# Variants of an antibody Fv against Antitoxin

The target is Antitoxin, or possibly one domain of it: MAIVVNDKIMHGEPIIKGTRVPVKIVLGSLAGGMTYDEVIEEYEVTFQDILACLEFAAKQIAEEEIHILSE

The starting Fv, with heavy (H:) and light (L:) chains each numbered sequentially: VH: EVQLVESGGGLVQPGGSLRLSCAASGFTFSNKEMNWVRQAPGKGLEWVGQITEKANGYTTHYAESVKGRFTISRDDSKNSLYLQMNSLKTEDTAVYYCARFLINHPTFDYWGQGTTVTVSS VL: DIVMTQTPLSLSVTPGQPASISCKSSQSFPEDIAKLILNWVLQKPGQSPQRLIYEVSKLASGVPDRFSGSGSGTDFTLKISRVEAEDVGVYYCMQLLDDYTFGQGTKLEIK

In silico complex, binder last:
């Protein structure tokens, strides 16, 4: 799998397999306004790694129970 | 040119407090995890703690020896890293270094020159 | 915590001779990460620490090729093929898996 979770690596953060780069840092960088090319250069990840991060997050949202805070 | 410059060291009594600063230049500070490492006189290197970059949520982790007494913070608008040291003990006497971490190729690629903290009565 | 144990703690070498420093971790690193997280740091007399080797075997910029790093599992080695006077200092191995730890240091001196 392109994304792995190991509780002995990065305090259990989901990371790109074969790296120490967390999914959170890739997505947080994009959300903060970095382009795909800037993320690739900054963290030396591939475009496919970015897509794997996005897929991981989308899958987590699709499988998660969402609690409405303002009910 | 990457530069890291620590300041704020000095003499302090046990139980006292001191705040260290690390001024960074020559890189995009907000994109880098920063670390504090210390070295007691005549001793080896000891990791003190880290603070992650903005995209990684500014989370902190500490060595057990300082947990609950030391707080790492950063101000990205000032390119500055801080170490707040409270309830100081004589064993906290050391040279304190800041170091830049590279997440993609795990390493401390740049170190500051250090600032000396002396805790004695 | 992962304990990093260096041997020897002190090393005295005739100029031009090889040197070897061992670093052993208290536990194996996960295989796909192991090659990424083992570093060697050099502290020359009166100076701050500086990066020497990262990712087990990759030389930092400006480090001469007489330095090499190797290892796997729990056992890692730093070698200097021909020691020079500028190599004096204290060598630390360091692991960067979760919380970070250093070895005790190996002091290299010239005979």
């Amino acid at each position: 799998m392109a994304i792995v979770v190991n509780d002995k690596i990065m305090h259990g953060e989901p990371i790109i397999k074969g790296t120490r780069v967390p999914v959170k840092i890739v997505l947080g960088s994009l959300a903060g306004g970095m382009t795909y090319d800037e993320v690739i250069e900054e963290y030396e990840v591939t475009f496919q790694d970015i897509l794997a991060c996005l897929e991981f997050a989308a899958k987590q949202i699709a499988e998660e129970e969402i609690h409405i805070l303002s009910e | 040119e990457v530069q890291l410059v620590e300041s704020g060291g000095g003499l302090v009594q046990p139980g006292g407090s001191l705040r260290l600063s690390c001024a960074a230049s020559g890189f995009t500070f907000s994109n880098k995890e920063m670390n504090w490492v210390r070295q007691a006189p005549g001793k080896g290197l000891e990791w003190v703690g880290q603070i992650t970059e903005k995209a990684n949520g500014y989370t902190t982790h500490y060595a057990e020896s300082v947990k609950g007494r030391f707080t790492i913070s950063r101000d990205d608008s000032k390119n500055s890293l801080y170490l707040q040291m409270n309830s100081l003990k004589t064993e906290d006497t050391a040279v304190y270094y800041c170091a830049r971490f590279l997440i993609n190729h795990p390493t401390f690629d740049y170190w500051g020159q250090g600032t000396t903290v002396t805790v004695s009565s | 915590d992962i304990v990093m144990t260096q041997t020897p703690l002190s090393l005295s070498v005739t100029p031009g001779q090889p040197a070897s420093i061992s670093c052993k971790s208290s536990q194996s690193f996960p295989e796909d990460i192991a090659k990424l997280i083992l570093n060697w740091v050099l502290q020359k007399p009166g100076q701050s620490p500086q990066r020497l080797i990262y990712e087990v075997s990759k030389l930092a910029s400006g480090v001469p090729d007489r330095f090499s790093g190797s290892g796997s599992g729990t056992d890692f080695t730093l070698k200097i093929s021909r020691v020079e006077a500028e190599d004096v200092g204290v060598y630390y191995c360091m692991q960067l898996l979760d919380d970070y730890t250093f070895g005790q240091g190996t002091k290299l001196e010239i005979k």

Every structure and binding outcome described here comes from computational prediction, not from measurement.

## CDR-H2 and CDR-H3

Trial 1 combines H:E53→D with H:A55→Y and is predicted to weaken binding severely. In the starting design, the first parent, both positions touch target I25 (target residues carry no prefix), and H:A55 also meets G28 and S29. The variant cannot be placed reliably on the target, so its contacts are unknown. Tyrosine may be too large to fit against this helix, but the mutations are not separated.

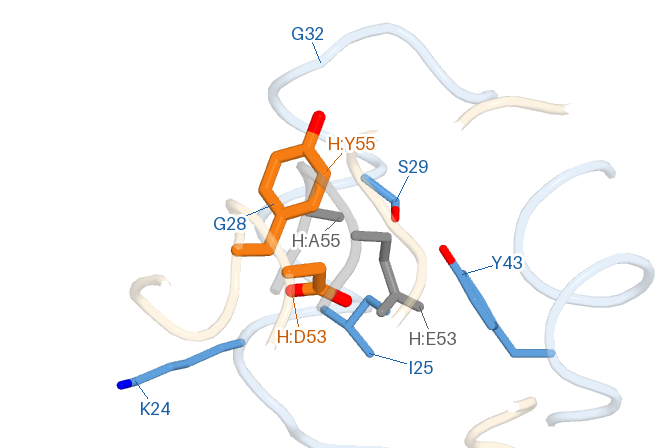
H:E53→D and H:A55→Y near I25, G28 and S29, with old side chains in gray, new ones in orange and target residues in blue. Here and below, any dashes link polar atoms that lie close in one sampled model; only those that persist from model to model count as bonds in the text.

In trial 2, H:P106→G improves the modelled interface and is carried forward. Proline rests against R20, whereas glycine hardly reaches it. In exchange, the H:I103 backbone hydrogen-bonds to R20, L:L36 packs against that arginine, and H:N104 trades its bond to E44 for one to the Y43 backbone. L:D98 gives up some contact with K8 and H11. Removing the rigid ring probably lets CDR-H3 settle more favorably around R20.

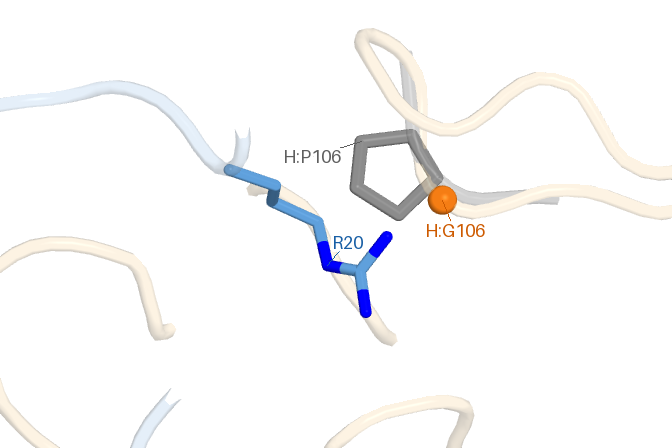
H:P106→G beside target R20.

Trial 3 introduces H:A55→E and L:D98→G, and the modelled interface deteriorates. Glutamate keeps alanine's contacts with I25, G28 and S29, but brings a charge to an uncharged patch. Glycine replaces the aspartate's hydrogen bonds to the M10 and H11 backbone with a main-chain bond to K8. The bond from H:I103 to R20 also disappears. Either mutation could be responsible.

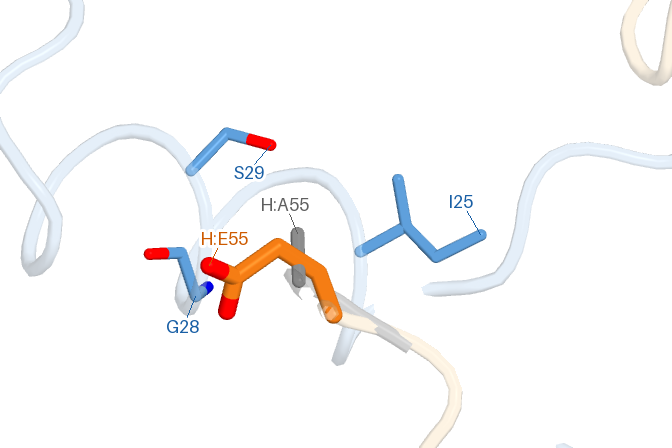
H:A55→E facing target I25, G28 and S29.

Trial 4, H:A55→Q with H:G106→W, is predicted to weaken binding greatly. No dependable bound arrangement emerges. In the parent, alanine lies against the target helix and glycine sits just off R20, so crowding at one or both sites is a plausible cause.

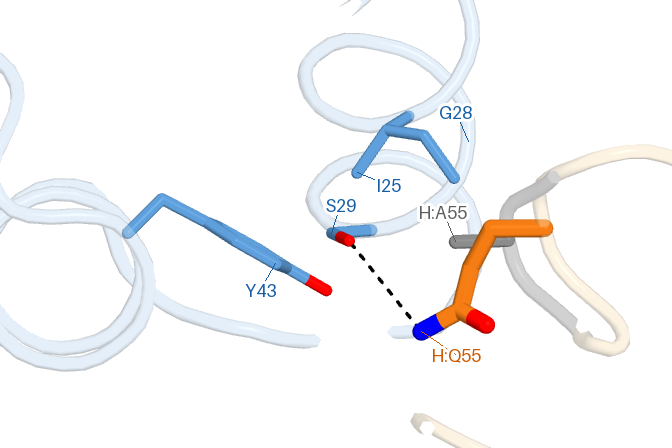
H:A55→Q with target I25, G28, S29 and Y43.

## The light-chain loops and their heavy-chain neighbors

Trial 5 pairs H:N31→H with L:L97→K and leaves predicted binding about the same, so the parent stays. Histidine packs against M34 and E42, which asparagine only grazes. Lysine lies along K8 and I9 and bonds to the backbone at K8 and M10, in place of leucine's main-chain bond to R20. These additions may be offset as H:F101 leaves R20 and both L:P30 and L:I33 leave I9.

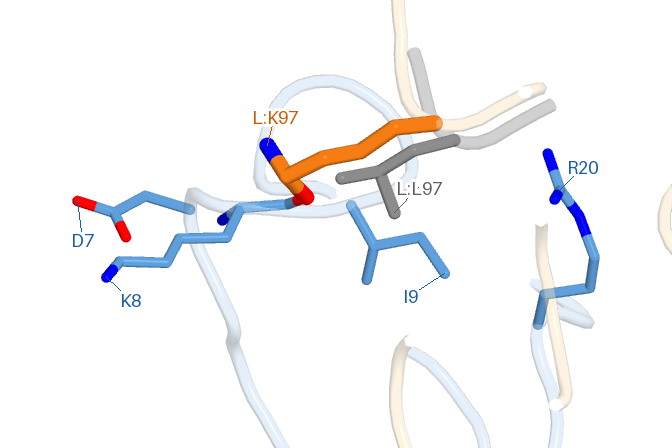
L:L97→K among target D7, K8, I9 and R20.

In trial 6, H:N56→Y and L:L96→V are together predicted to strengthen binding, and both enter the parent. Tyrosine preserves the backbone hydrogen bond to K24 and the contact with I25, and extends the packing to E13, P22 and K24. Valine retains leucine's backbone bond to R20, although H:F101 and L:L97 lose their contacts with that residue. This trial alone cannot divide the credit.

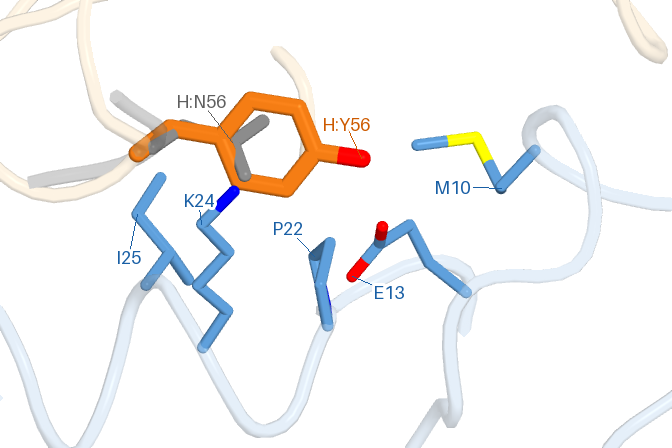
H:N56→Y near target E13, P22, K24 and I25.

Trial 7 restores proline through H:G106→P, and the modelled interface deteriorates sharply. The ring again presses on R20, while the H:I103 backbone loses its bond to that arginine and H:N104 switches from the Y43 backbone back to E44. This mirrors trial 2 and suggests that the loop's hydrogen-bonding geometry is worth more than direct packing by proline.

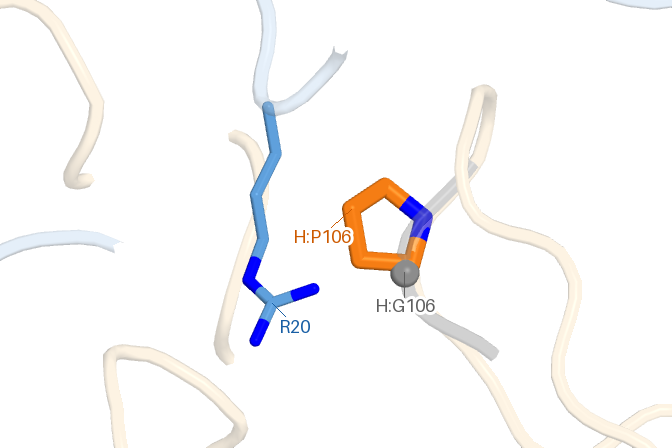
H:G106→P next to target R20.

The reversal H:Y56→N in trial 8 has little effect on predicted binding, and the parent keeps tyrosine. Asparagine gives up the packing against E13, P22 and K24 but still touches I25 and bonds to K24 through its backbone. The ring's wider footprint thus seems to add little, which points to L:L96→V as the likelier contributor in trial 6, although the contacts do not show why.

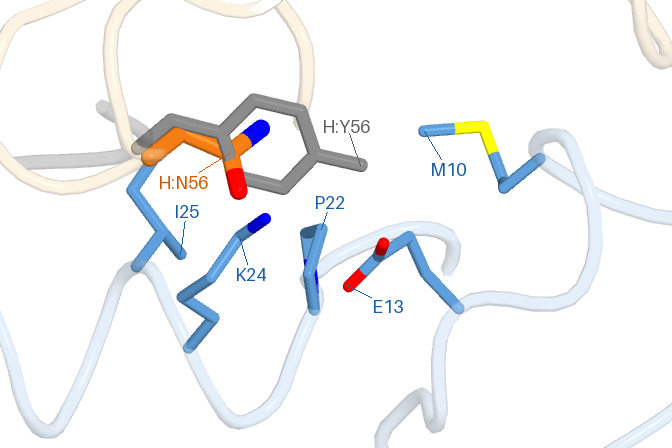
H:Y56→N with target E13, P22, K24 and I25.

With H:G106→V and L:P30→L, trial 9 is predicted to weaken binding substantially. Valine contacts R20 as proline does, and the H:I103 backbone bond to R20 is again lost, together with the packing of L:L36 there. On the light chain, leucine forfeits proline's contact with I9 and only brushes N6. The resemblance to trial 7 implicates the valine, though the leucine may add to the cost.

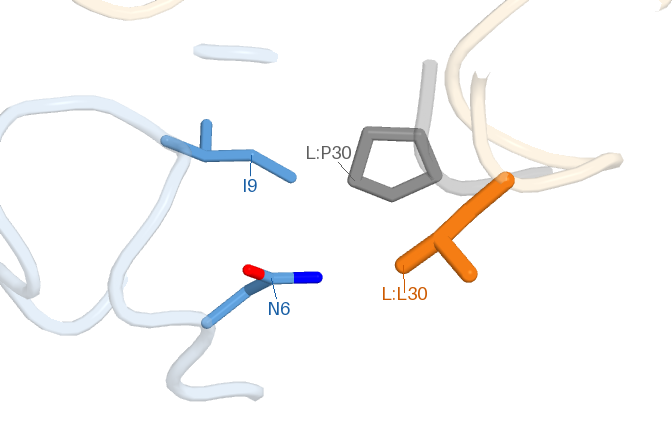
L:P30→L near target N6 and I9.

Trial 10 makes H:N104→S and L:V96→I, and the modelled interface deteriorates markedly. Serine touches Y43 and E44 but lacks asparagine's hydrogen bond to the Y43 backbone, perhaps because it is shorter. Isoleucine keeps the main-chain bond to R20 and adds packing there, while H:I103 loses its bond to R20 and its contact with I25. Either mutation might disturb the fit around the arginine.

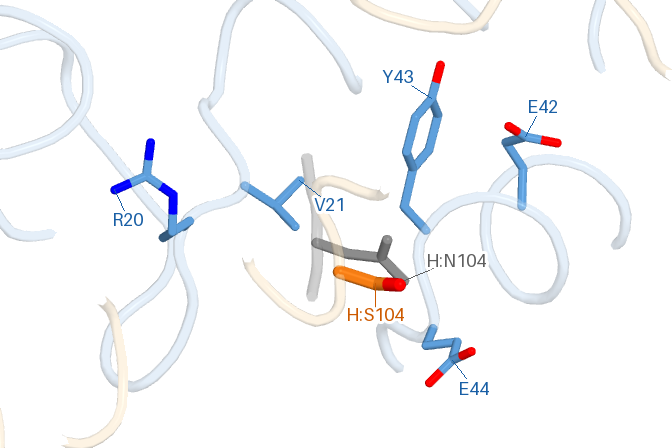
H:N104→S beside target R20, Y43 and E44.

Predicted binding is essentially unchanged by L:I33→Y in trial 11, and the mutation is not kept. Isoleucine touches I9, T19 and R20, whereas tyrosine touches I9 and I15, and H:F101 regains contact with R20. This CDR-L1 position appears able to exchange one patch of packing for another.

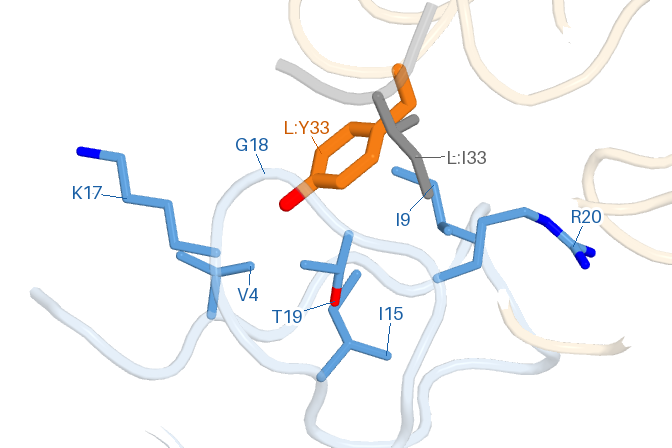
L:I33→Y among target I9, I15, T19 and R20.

## The target helices and the D7–H11 loop

Trial 12 combines H:K32→D with H:E53→D and is predicted to weaken binding by a wide margin. The lysine forms a salt bridge with E42, and its replacement puts a negative charge beside that glutamate. H:D53 still touches I25, but H:Y56 loses its backbone bond to K24. Charge repulsion is the simplest explanation, although H:E53→D also occurs in trial 1 and may carry its own penalty.

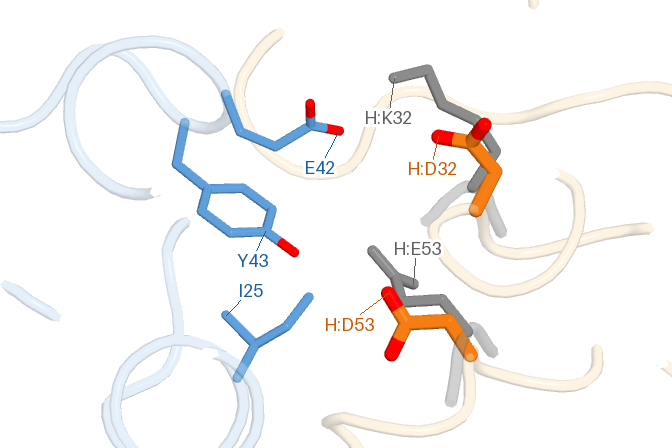
H:K32→D and H:E53→D with target I25, E42 and Y43.

In trial 13, L:L97→G and L:D98→N improve the modelled interface, giving a new parent. Glycine exchanges leucine's contact with I9 for a backbone-to-backbone hydrogen bond with M10. Where aspartate engages only H11, asparagine bonds to the backbone of D7, I9, M10 and H11 and lies against I9 and H11. The L:S28 backbone also gains a bond to K8.

Glycine may let the two loops draw closer, and an amide can donate hydrogen bonds to backbone carbonyls, as a carboxylate cannot. The gain belongs to the pair.

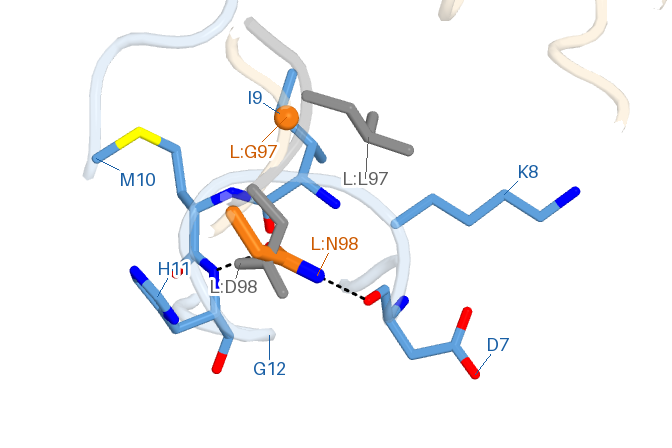
L:L97→G and L:D98→N along target residues D7 to G12.

Trial 14, H:F101→H with L:N98→L, causes a large deterioration of the modelled interface. Histidine makes only marginal contact with R20, against which phenylalanine packs. Leucine still touches H11 but makes none of asparagine's hydrogen bonds, and H:I103 comes away from M10 and P22. A nonpolar side chain may sit poorly against the target's polar backbone, but its effect cannot be separated from that of the histidine.

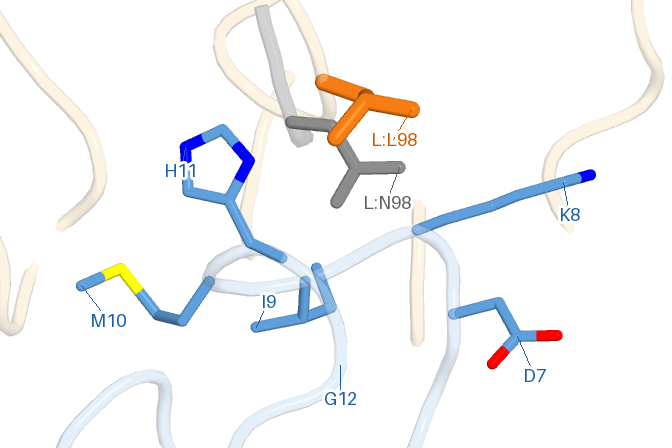
L:N98→L beside target residues D7 to G12.

Trial 15 introduces H:Y56→R and H:N104→R with no appreciable change in predicted binding, and neither is retained. H:R56 stays against K24 and I25 but loses the P22 contact and the backbone bond to K24. H:R104 spreads over T19, V21, Y43 and E44, bonding to the backbone of E44 instead of Y43. Its reach, and a positive charge near E44, may compensate for the losses.

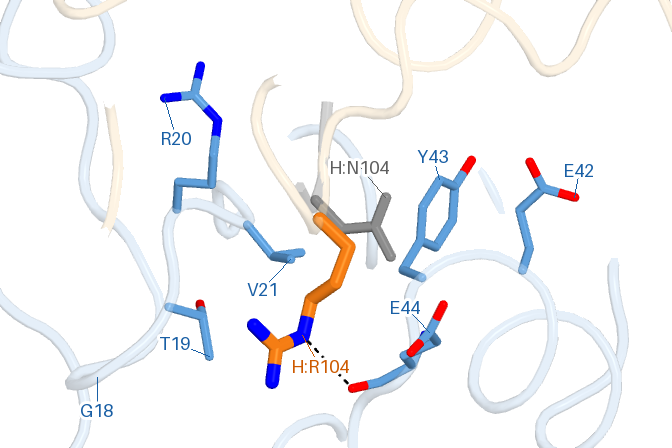
H:N104→R near target T19, V21, Y43 and E44.

H:E53→I and H:Y56→W, in trial 16, are predicted to weaken binding. Isoleucine touches I25 as glutamate does. Tryptophan covers E13, P22 and I25 but lacks tyrosine's packing and backbone bond at K24. Farther away, H:N104 shifts its hydrogen bond from the Y43 backbone to E44. The larger ring or the loss of the glutamate may alter how the heavy chain sits.

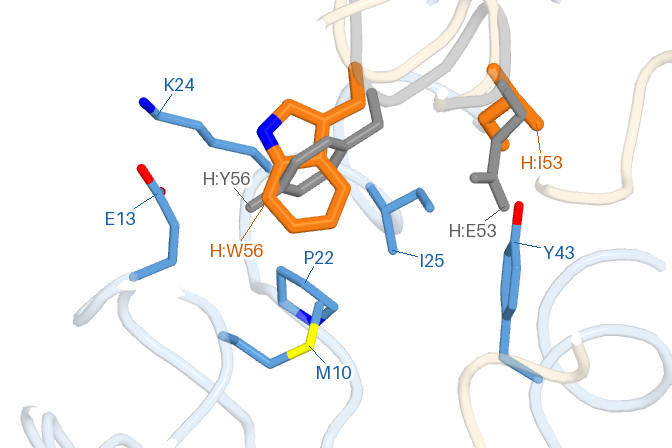
H:E53→I and H:Y56→W facing target E13, P22, K24 and I25.

In trial 17, L:N98→G leaves the modelled interface about as favorable as before, and the parent retains asparagine. Glycine merely skims K8 and H11, so the asparagine's hydrogen-bond network is gone, while L:F29 picks up K8 and L:I33 picks up I9. That network therefore appears dispensable or replaceable, and its loss alone is unlikely to explain trial 14.

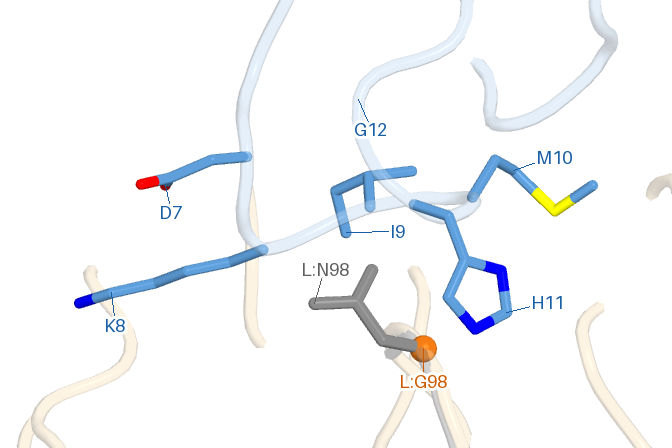
L:N98→G alongside target residues D7 to G12.

Trial 18 joins H:E53→I to L:L36→G and is predicted to weaken binding. Glycine keeps the backbone bond to R20 but sheds leucine's packing against I9, T19 and R20. H:I53 still meets I25, and H:Y56 loses its bond to K24. The missing leucine side chain is a plausible cause, but H:E53→I, shared with trial 16, may also contribute.

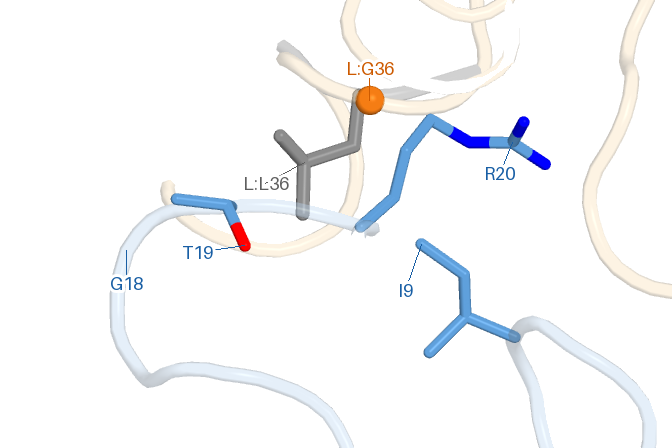
L:L36→G with target I9, G18, T19 and R20.

## The whole interface

The best design overall is the variant from trial 13: VH: EVQLVESGGGLVQPGGSLRLSCAASGFTFSNKEMNWVRQAPGKGLEWVGQITEKAYGYTTHYAESVKGRFTISRDDSKNSLYLQMNSLKTEDTAVYYCARFLINHGTFDYWGQGTTVTVSS VL: DIVMTQTPLSLSVTPGQPASISCKSSQSFPEDIAKLILNWVLQKPGQSPQRLIYEVSKLASGVPDRFSGSGSGTDFTLKISRVEAEDVGVYYCMQVGNDYTFGQGTKLEIK

It carries H:N56→Y, H:P106→G, L:L96→V, L:L97→G and L:D98→N. Its interface is modelled with confidence, and it is predicted to bind far more strongly than the starting Fv.

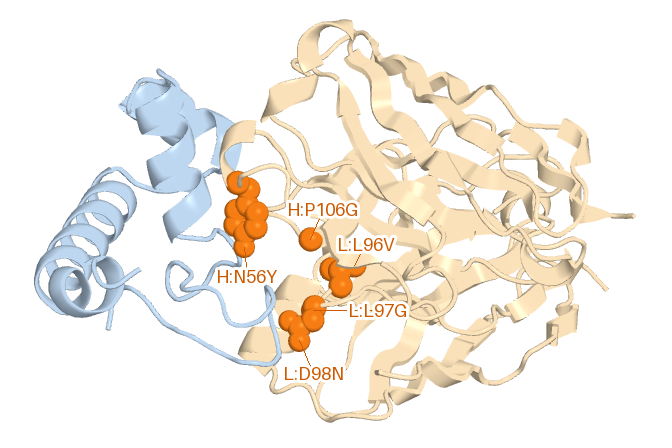
The final complex, with the target in pale blue, the binder in pale orange and side chains that differ from the start as orange spheres.

The predictions favor a binder that surrounds target R20 with backbone hydrogen bonds, from H:I103, L:L36 and L:V96, supported by nonpolar packing from H:F101 and L:L36. The clearest preference is for glycine at H:106, which appears to let H:I103 make its bond. Valine is the favored residue at L:96, on less direct evidence.

Near E42 and Y43, the models favor a positive charge at H:32 and a side chain at H:104 that can hydrogen-bond to the target backbone, as asparagine and arginine do. Against the I25 helix they favor keeping the small H:A55 and H:E53, although replacements at these sites are only seen alongside other mutations. Along the D7–H11 loop, they favor glycine at L:97 followed by asparagine or glycine. H:56 accepts tyrosine or asparagine, and L:33 isoleucine or tyrosine.

The predictions argue against proline or added bulk at H:106, an acidic residue facing E42, and larger side chains at H:55. Overall, they favor room for the binder's backbone to approach the target over simply adding side-chain contacts.